# Mutating a minibinder against a Nocardia BFN domain protein

The target was a BFN domain-containing protein from Nocardia, possibly just one domain of it.

Target sequence: MREVHVVGIRVSDEQAAGEEPKSRAVLMLREALGARRYVPVAIGNAEATAVVLEQEGVTPVEPLTHDLINNLLVALGHPLLEVQISDYRDGTFKSDLIFHGALRVPARVSDAVNVAMRARAPIYVDEQVLDEVALVERSETEG

Its site comprised an exposed strand, a neighboring helix and the surrounding loops. The starting binder had 75 residues, with two helices and two strands.

Starting binder: RLHIRFKPKNDASERLAQIFAKAIRRLLKKIRNSGGLSDDEIADAFFDAIREAMRYARKNGVSNVDFEIDFDDDQ

Co-folded model of the target and the binder:
């Protein structure tokens, strides 16, 4: 497994003829060492916003859901140790939250990354997932 | 550090990115000082600002617009 960091969010519009534009958010992860490739992960708007808020150190008066999850884990004495992104199939990533005693809890990558950021826990991606989805450049263009 | 880019990069898109970086930073400040907003309400406000920025960029001749937020500042 290779460690990755959260390096940004890309937002683009998707518009079909006769429909309102829809925003599409992509979480950008990047290898910490080595080839420094990017892993793009499609995520929801709420999860993307939570990433940006944590990155910018913005804490609303009341905790957002991912803040609450991390606060609860800490309060119960079971802080997140790491996230592992272990598979990619049919456009879907498989990830797990890893705790003491080799306890694994499955989670969507978008949620796992948000909790990891708040916990300051490392994020790992399996090499076969990187080989399948990783991009050399941050913004690939067609053509 | 939050850096905003439009794609493709040119003089017009860089000026717009600076304007919207200020707008986004003001929104984040308002969120920090607010109470009682749900995750969805905050996300709606954030993405409304992004969509407005992308719409304005297209109106000013910046086509195929992606709005990029970079955290890795090359420290």

In the starting model, the binder's second strand paired with the target strand from V7 to V11, and its second helix lay against the target helix from N45 to E56. All structures and binding outcomes here were predicted from modeled interfaces, and none was measured. Each mutant was made from, and compared with, the best design so far, called the parent sequence.

## 1. F46D and I50V

The prediction for F46D with I50V was a large decline from the parent sequence. In the binder's second helix, F46 had rested against target T49 and V52, and I50 against target V11. The mutant could not be placed reliably, so its contacts were unknown. Burying a carboxylate while shortening a hydrophobic neighbor plausibly spoiled the fit, and both mutations were dropped.

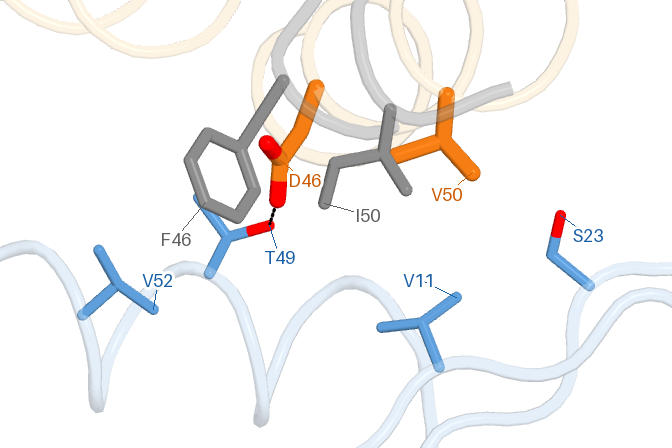
F46D and I50V near target V11, S23, T49 and V52, with old side chains gray, new ones orange and target residues blue. These views use one predicted model apiece and draw its polar contacts as dashes; the discussion ignores those that don't recur across predictions.

## 2. D39A, R51Q and F71Y

With D39A, R51Q and F71Y, the binder was expected to bind much less strongly. Binder D39 and R51, both on the second helix, had hydrogen-bonded to target T65 and S23, respectively. On the second strand, F71 had nestled among target V6, V7, G8, V51, V52 and Q55. A tyrosine hydroxyl might suit that largely nonpolar pocket poorly, but no dependable model emerged and the mutations could not be separated. None was kept.

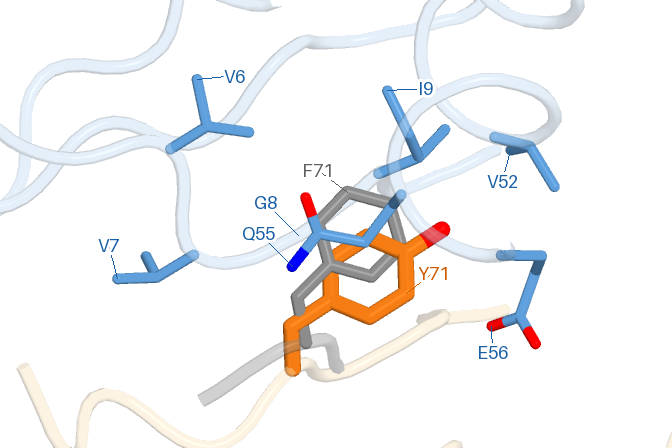
F71Y beside target V6, V7, G8, I9, V52, Q55 and E56.

## 3. F46Q and F71K

The F46Q, F71K mutant was predicted to engage the target far less strongly than the parent sequence did. It traded the binder's rings on either side of target V52 for an amide and a charged amine, both costly to strip of water. That explanation rested on the old contacts, since the mutant's position was uncertain. The parent sequence stayed.

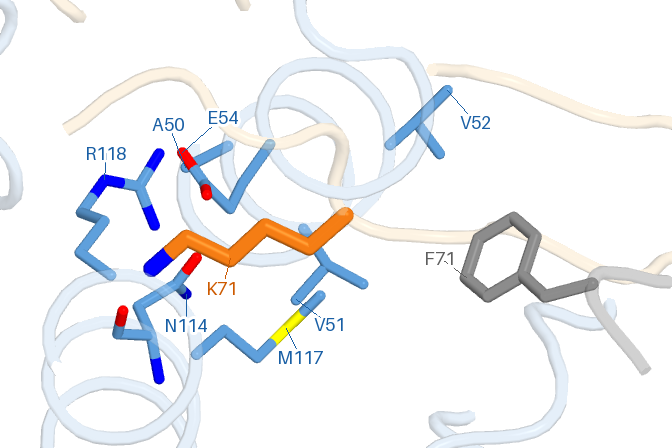
F71K, overlaid on the earlier design's pose, near target A50, V51, V52, E54 and M117.

## 4. L2Y, F47L and M54Y

Applied together, L2Y, F47L and M54Y yielded a much looser binder in the prediction. On the binder's second helix, F47 had spanned target V11, S23, A25, N45 and A48, whereas leucine reached only S23. Binder Y54 hydrogen-bonded to the backbone of target D13 but lost methionine's contact with V11. On the first strand, Y2 still touched target E56, though the backbone hydrogen bond passed to binder I4. The whole binder shifted, perhaps for want of the broad ring at 47, and the mutant was discarded.

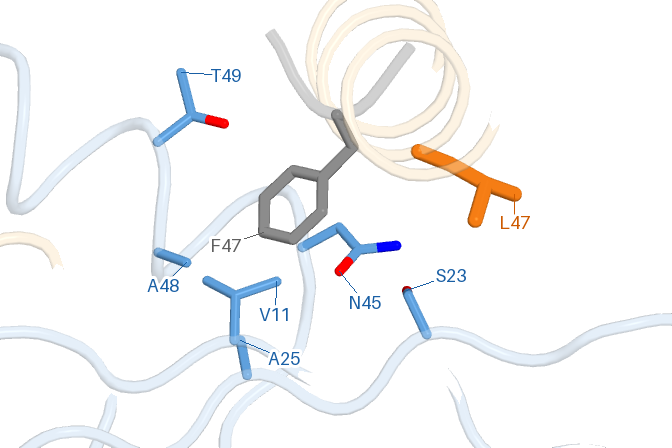
F47L among target V11, S23, A25, N45, A48 and T49.

## 5. A43T and D70V

The A43T and D70V mutations boosted predicted affinity, and this mutant became the parent sequence. On the binder's second helix, T43 touched target N45 and A46, where alanine had touched A46 and T49. Binder V70 gave up aspartate's salt bridge to target R138 but still lay against that residue. Valine's preference for strands, or threonine's extra bulk, might have outweighed the lost charge pair.

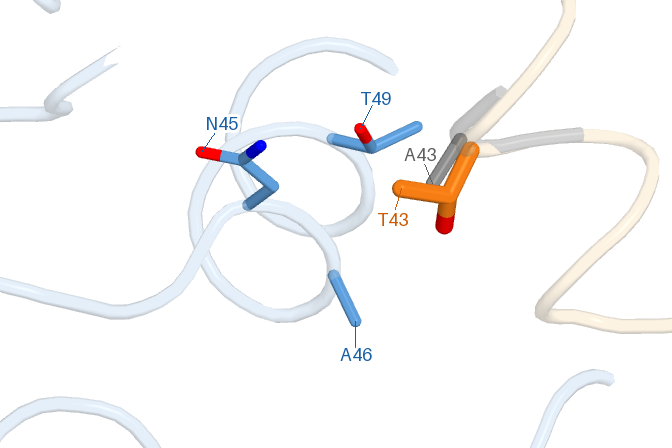
A43T beside target N45, A46 and T49.

## 6. I42L and E68D

For I42L with E68D, predicted binding stayed about where it was. Binder L42, on the second helix, kept contact with target L64 but lost P60. The shorter D68, on the binder's second strand, still touched target R10 but no longer formed a salt bridge with R138. Neither lost contact seemed essential, but the parent sequence was retained.

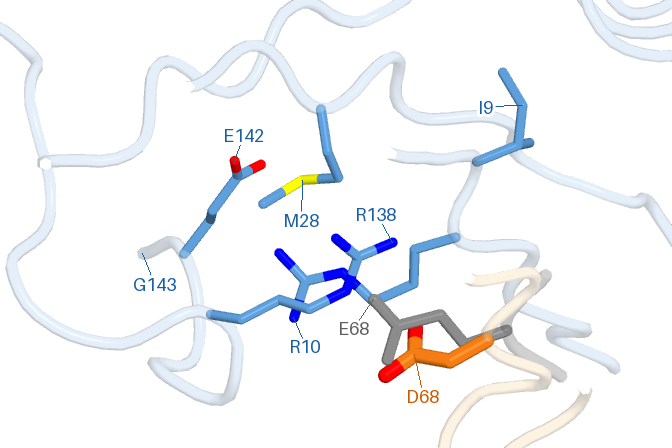
E68D near target I9, R10, M28 and R138.

## 7. D39V and D66S

The forecast for D39V with D66S was a decline from the parent sequence. Binder V39 still met target L64 but lacked aspartate's hydrogen bonds to the side chain and backbone of T65. On the binder's second strand, D66 had leaned on target R10, while the smaller serine only grazed V11. Either change could have been responsible, and neither was carried forward.

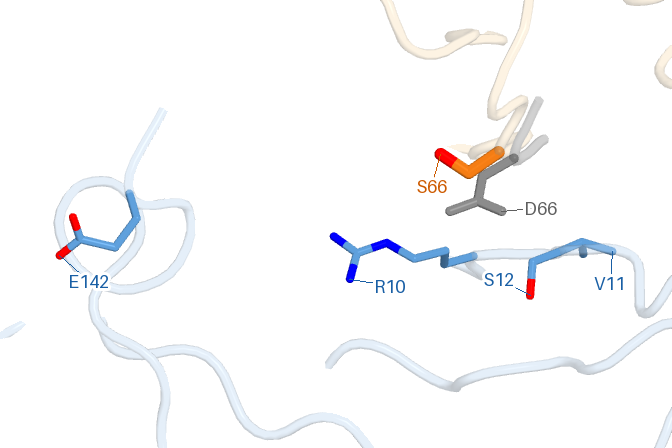
D66S near target R10, V11, S12 and E142.

## 8. F67V and D74N

Given F67V and D74N, the binder was expected to bind about as strongly as before. Binder residue 67 held target V11 through a hydrogen bond between backbones, which valine made just as phenylalanine had. Residue 74, in the binder's tail, had no lasting target contact in either form. The parent sequence was left unchanged.

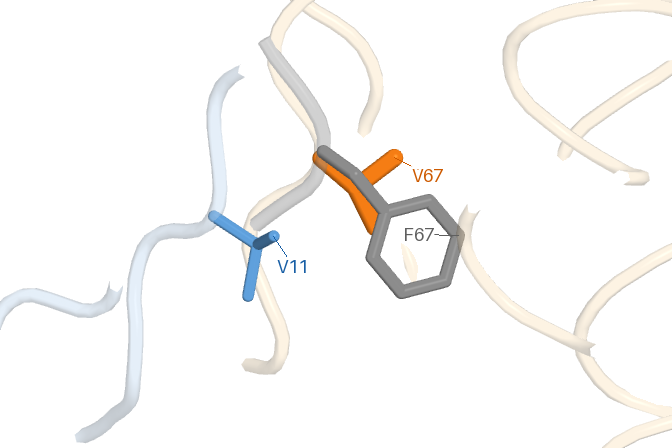
F67V opposite target V11.

## 9. F47L and I69L

The F47L, I69L mutant engaged the target far less strongly than the parent sequence in the modeling, and was rejected. Binder L47 touched only target N45, losing V11, S23 and A48. On the second strand, L69 kept its backbone bond to target I9 and added contact there, but binder F71 lost target V52 and binder R51 its bond to S23. As in mutant 4, leucine seemed too small to cover the ring's patch, though I69L might have contributed.

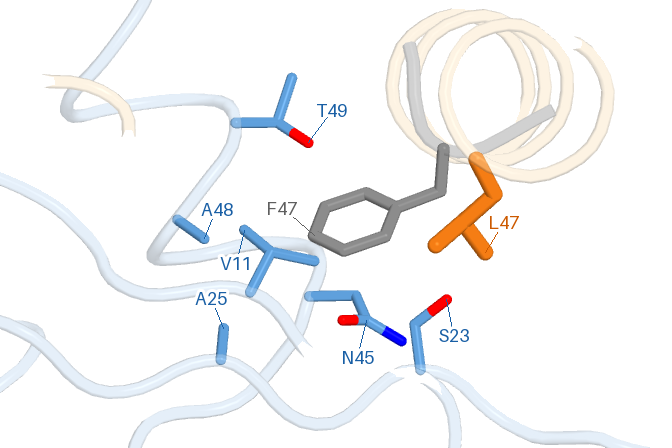
F47L beside target V11, S23, A25, N45, A48 and T49.

## 10. K7N, D39G and R51K

Together, K7N, D39G and R51K yielded a tighter predicted binder and were all adopted. Binder N7, on the first strand, only brushed target S139, where lysine had brushed S139 to T141. G39 lost the bonds to target T65 and scarcely reached L64, and K51 lost the bond to target S23. Binder I31 gained target V58, but the contacts hardly explained the improvement. Those hydrogen bonds appeared dispensable, so their loss alone was an unlikely explanation for mutants 2 and 7.

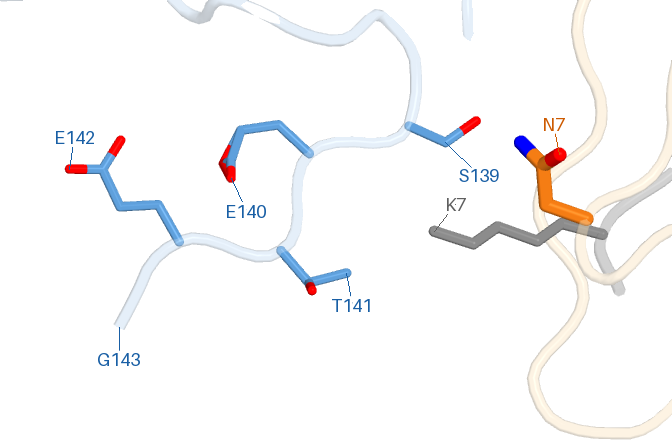
K7N near target residues S139 to G143.

## 11. K9R, E68D and D74N

The K9R, E68D and D74N mutations left predicted affinity essentially intact. Binder loop positions 9 and 74 made no steady contact before or after. Binder E68 now had salt bridges to both target R10 and R138, and aspartate kept only the one to R10. Again the shorter acid seemed sufficient, but the parent sequence stayed.

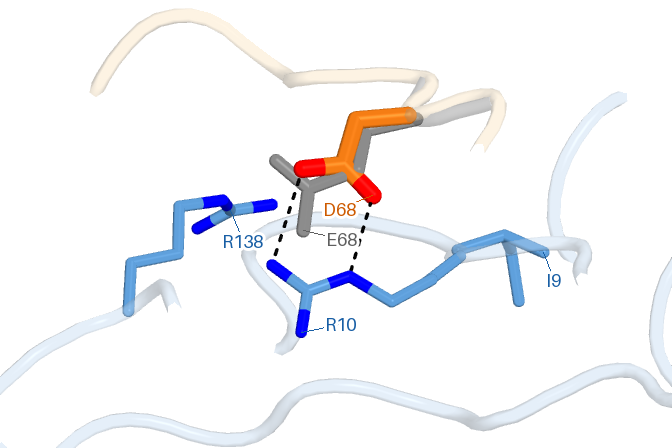
E68D near target I9, R10 and R138.

## 12. L2F and R32Q

With L2F and R32Q, predicted binding went up, making this the parent sequence. Binder F2 lay against target E56 as leucine had, while the backbone hydrogen bond to E56 moved to binder R1. On the first helix, Q32 preserved arginine's contact with target V58, though binder I31 lost its own. A broader side chain against E56 might have helped, but neither mutation was tested alone.

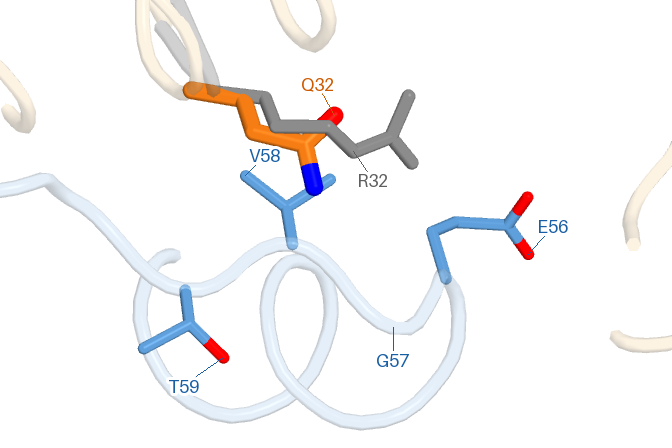
R32Q beside target E56, G57, V58 and T59.

## 13. F46N and I69L

The prediction for F46N with I69L was a steep decline, and both were dropped. Binder N46 kept target T49 but lost V52, which binder L69 and L28 now touched instead. Binder F47 and I50 both lost target V11, and T43 lost N45. A small polar residue at 46 probably unseated the second helix, although I69L had also been present in the decline of mutant 9.

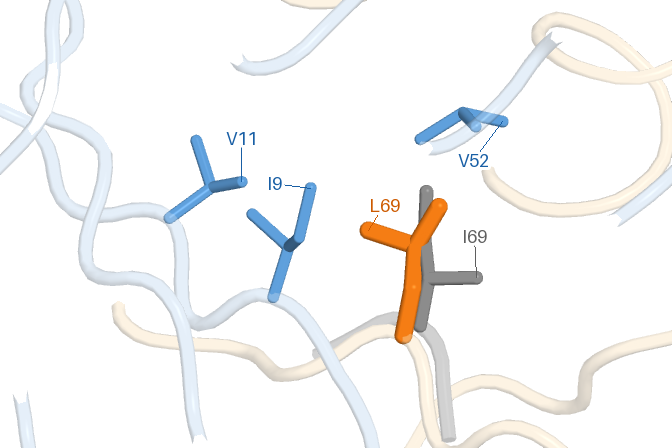
I69L near target I9, V11 and V52.

## 14. R1A and D66N

Mutated by R1A and D66N, the binder was expected to hold the target about as strongly. Its first residue bonded to target E56 through the backbone, so alanine served as well as arginine. Binder N66 kept the contact with target R10 that serine had lost, suggesting that size mattered more than charge there. The parent sequence was retained.

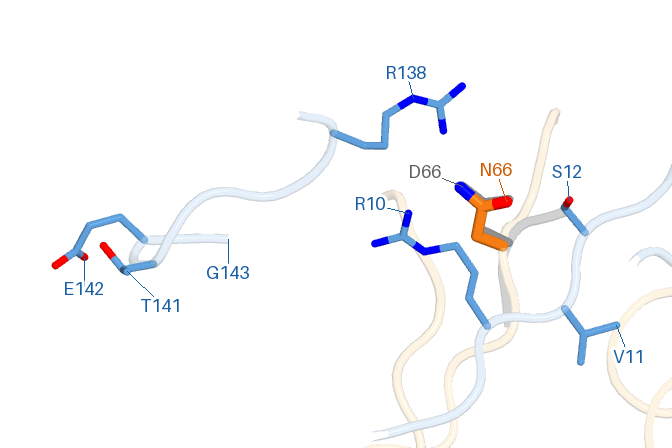
D66N near target R10, V11, S12 and R138.

## 15. R1L and T43V

The R1L, T43V mutant was predicted to engage the target about as strongly as the parent sequence, and did not replace it. Binder L1 preserved the backbone bond to target E56. Binder V43, similar in shape to threonine, kept target N45 and A46 and added T49, so the hydroxyl seemed unnecessary.

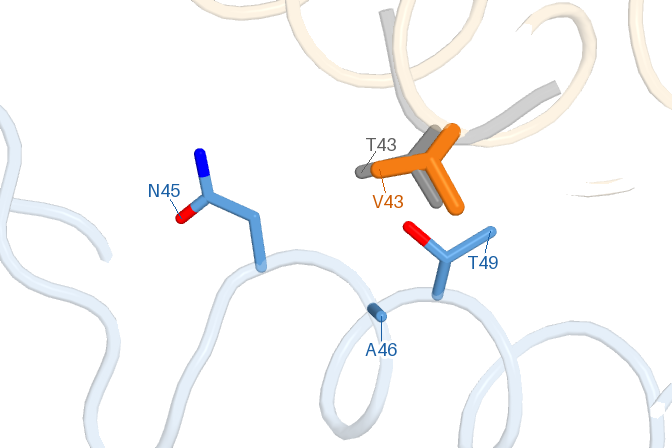
T43V beside target N45, A46 and T49.

## 16. L28I, F46Q and F71Y

In combination, L28I, F46Q and F71Y yielded a far looser predicted binder and were discarded. Binder L28, on the first helix, had touched target E56 and V58. No trustworthy arrangement was found, so the effect of isoleucine was unknown. As in mutant 3, polar groups had been introduced at both binder positions flanking target V52, which was the likelier cause.

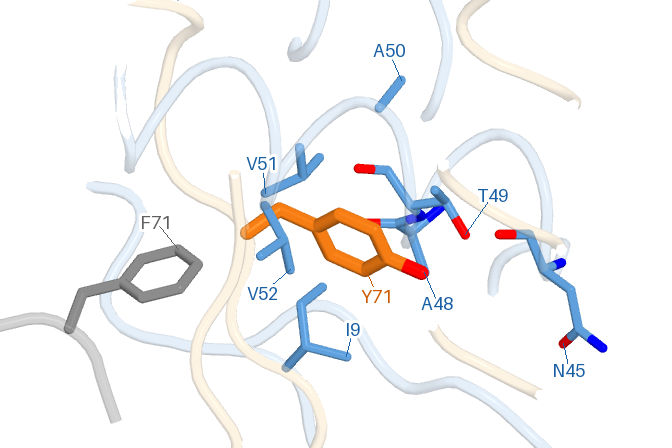
F71Y, overlaid on the earlier design's pose, near target I9, A48, T49, V51 and V52.

## 17. R1G and Y56E

The R1G and Y56E mutations raised predicted affinity and were carried forward. Binder G1 kept the backbone bond to target E56. The binder's own residue 56, on the second helix, made no persistent target contact as tyrosine or glutamate. The contacts therefore left the gain unexplained.

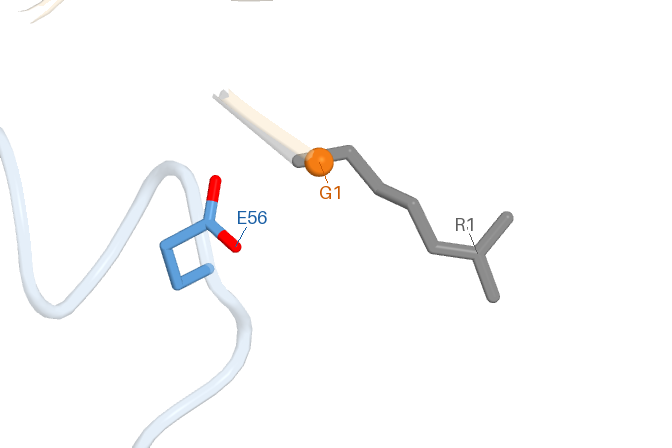
R1G beside target E56.

## 18. F2Y, R5K and I42V

For F2Y, R5K and I42V, predicted binding went down, and the parent sequence stood. Binder Y2 still lay against target E56. On the first strand, binder R5 had sat near the like charge of target R138, whereas lysine only skimmed S139. Binder V42 lost isoleucine's contact with target P60 and just grazed T49 and L53, and binder F47 lost target A25. Thinner packing might have been the cause, although L42 had lost P60 without evident cost.

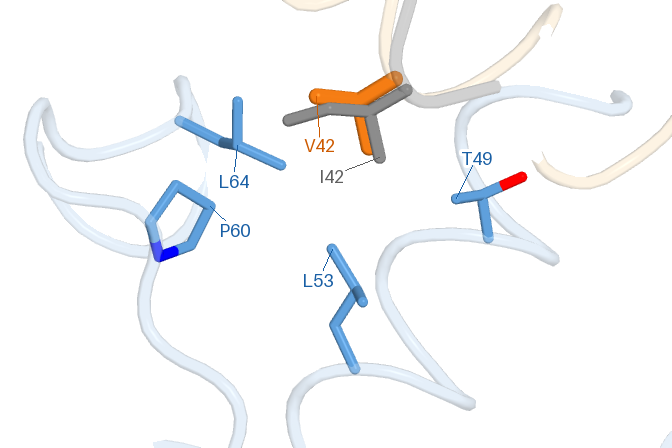
I42V near target T49, L53, P60 and L64.

## The resulting design

Mutant 17 was the best overall, with a confidently modeled interface and far better predicted binding than the start. It carried R1G, L2F, K7N, R32Q, D39G, A43T, R51K, Y56E and D70V.

Final binder: GFHIRFNPKNDASERLAQIFAKAIRRLLKKIQNSGGLSGDEITDAFFDAIKEAMREARKNGVSNVDFEIVFDDDQ

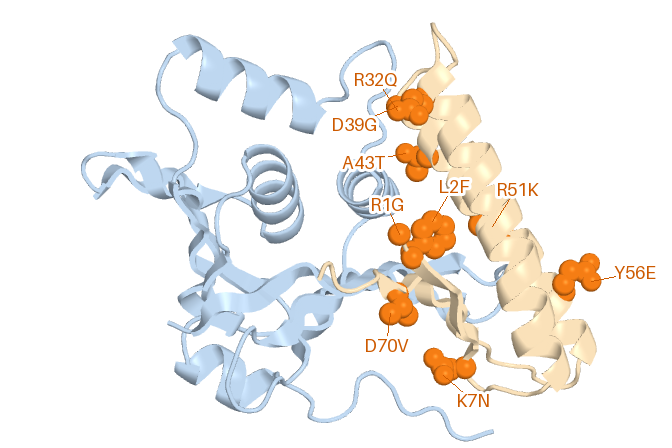
The final complex, with the target pale blue, the binder pale orange and side chains that differ from the start as orange spheres.

## What this target wants from a binder

The predictions favored phenylalanine at three binder positions: F46 against target T49 and V52, F47 across V11, A25, N45 and A48, and F71 between the target's strand and helix. Every mutant altering one of them fell sharply, though always alongside other mutations. Binder I31, I42, I50 and M54 supplied the surrounding hydrophobic contacts.

The favored designs also paired the backbone of binder residues 67, 69 and 71 with target V11, I9 and V7. Valine was tolerated at 67, but both mutants with leucine at 69 fared badly. At the rim, the models accepted aspartate or asparagine at binder 66 and either acid at 68, both facing target R10, and threonine or valine at 43. Binder R58 paired with target D13, and F2 lay against target E56, while position 1 appeared to need only its backbone.

Hydrogen bonds from binder 39 and 51 and the salt bridge from 70 were expendable. The predictions argued most strongly against polar or charged groups at 46 and 71, and against shrinking the ring at 47.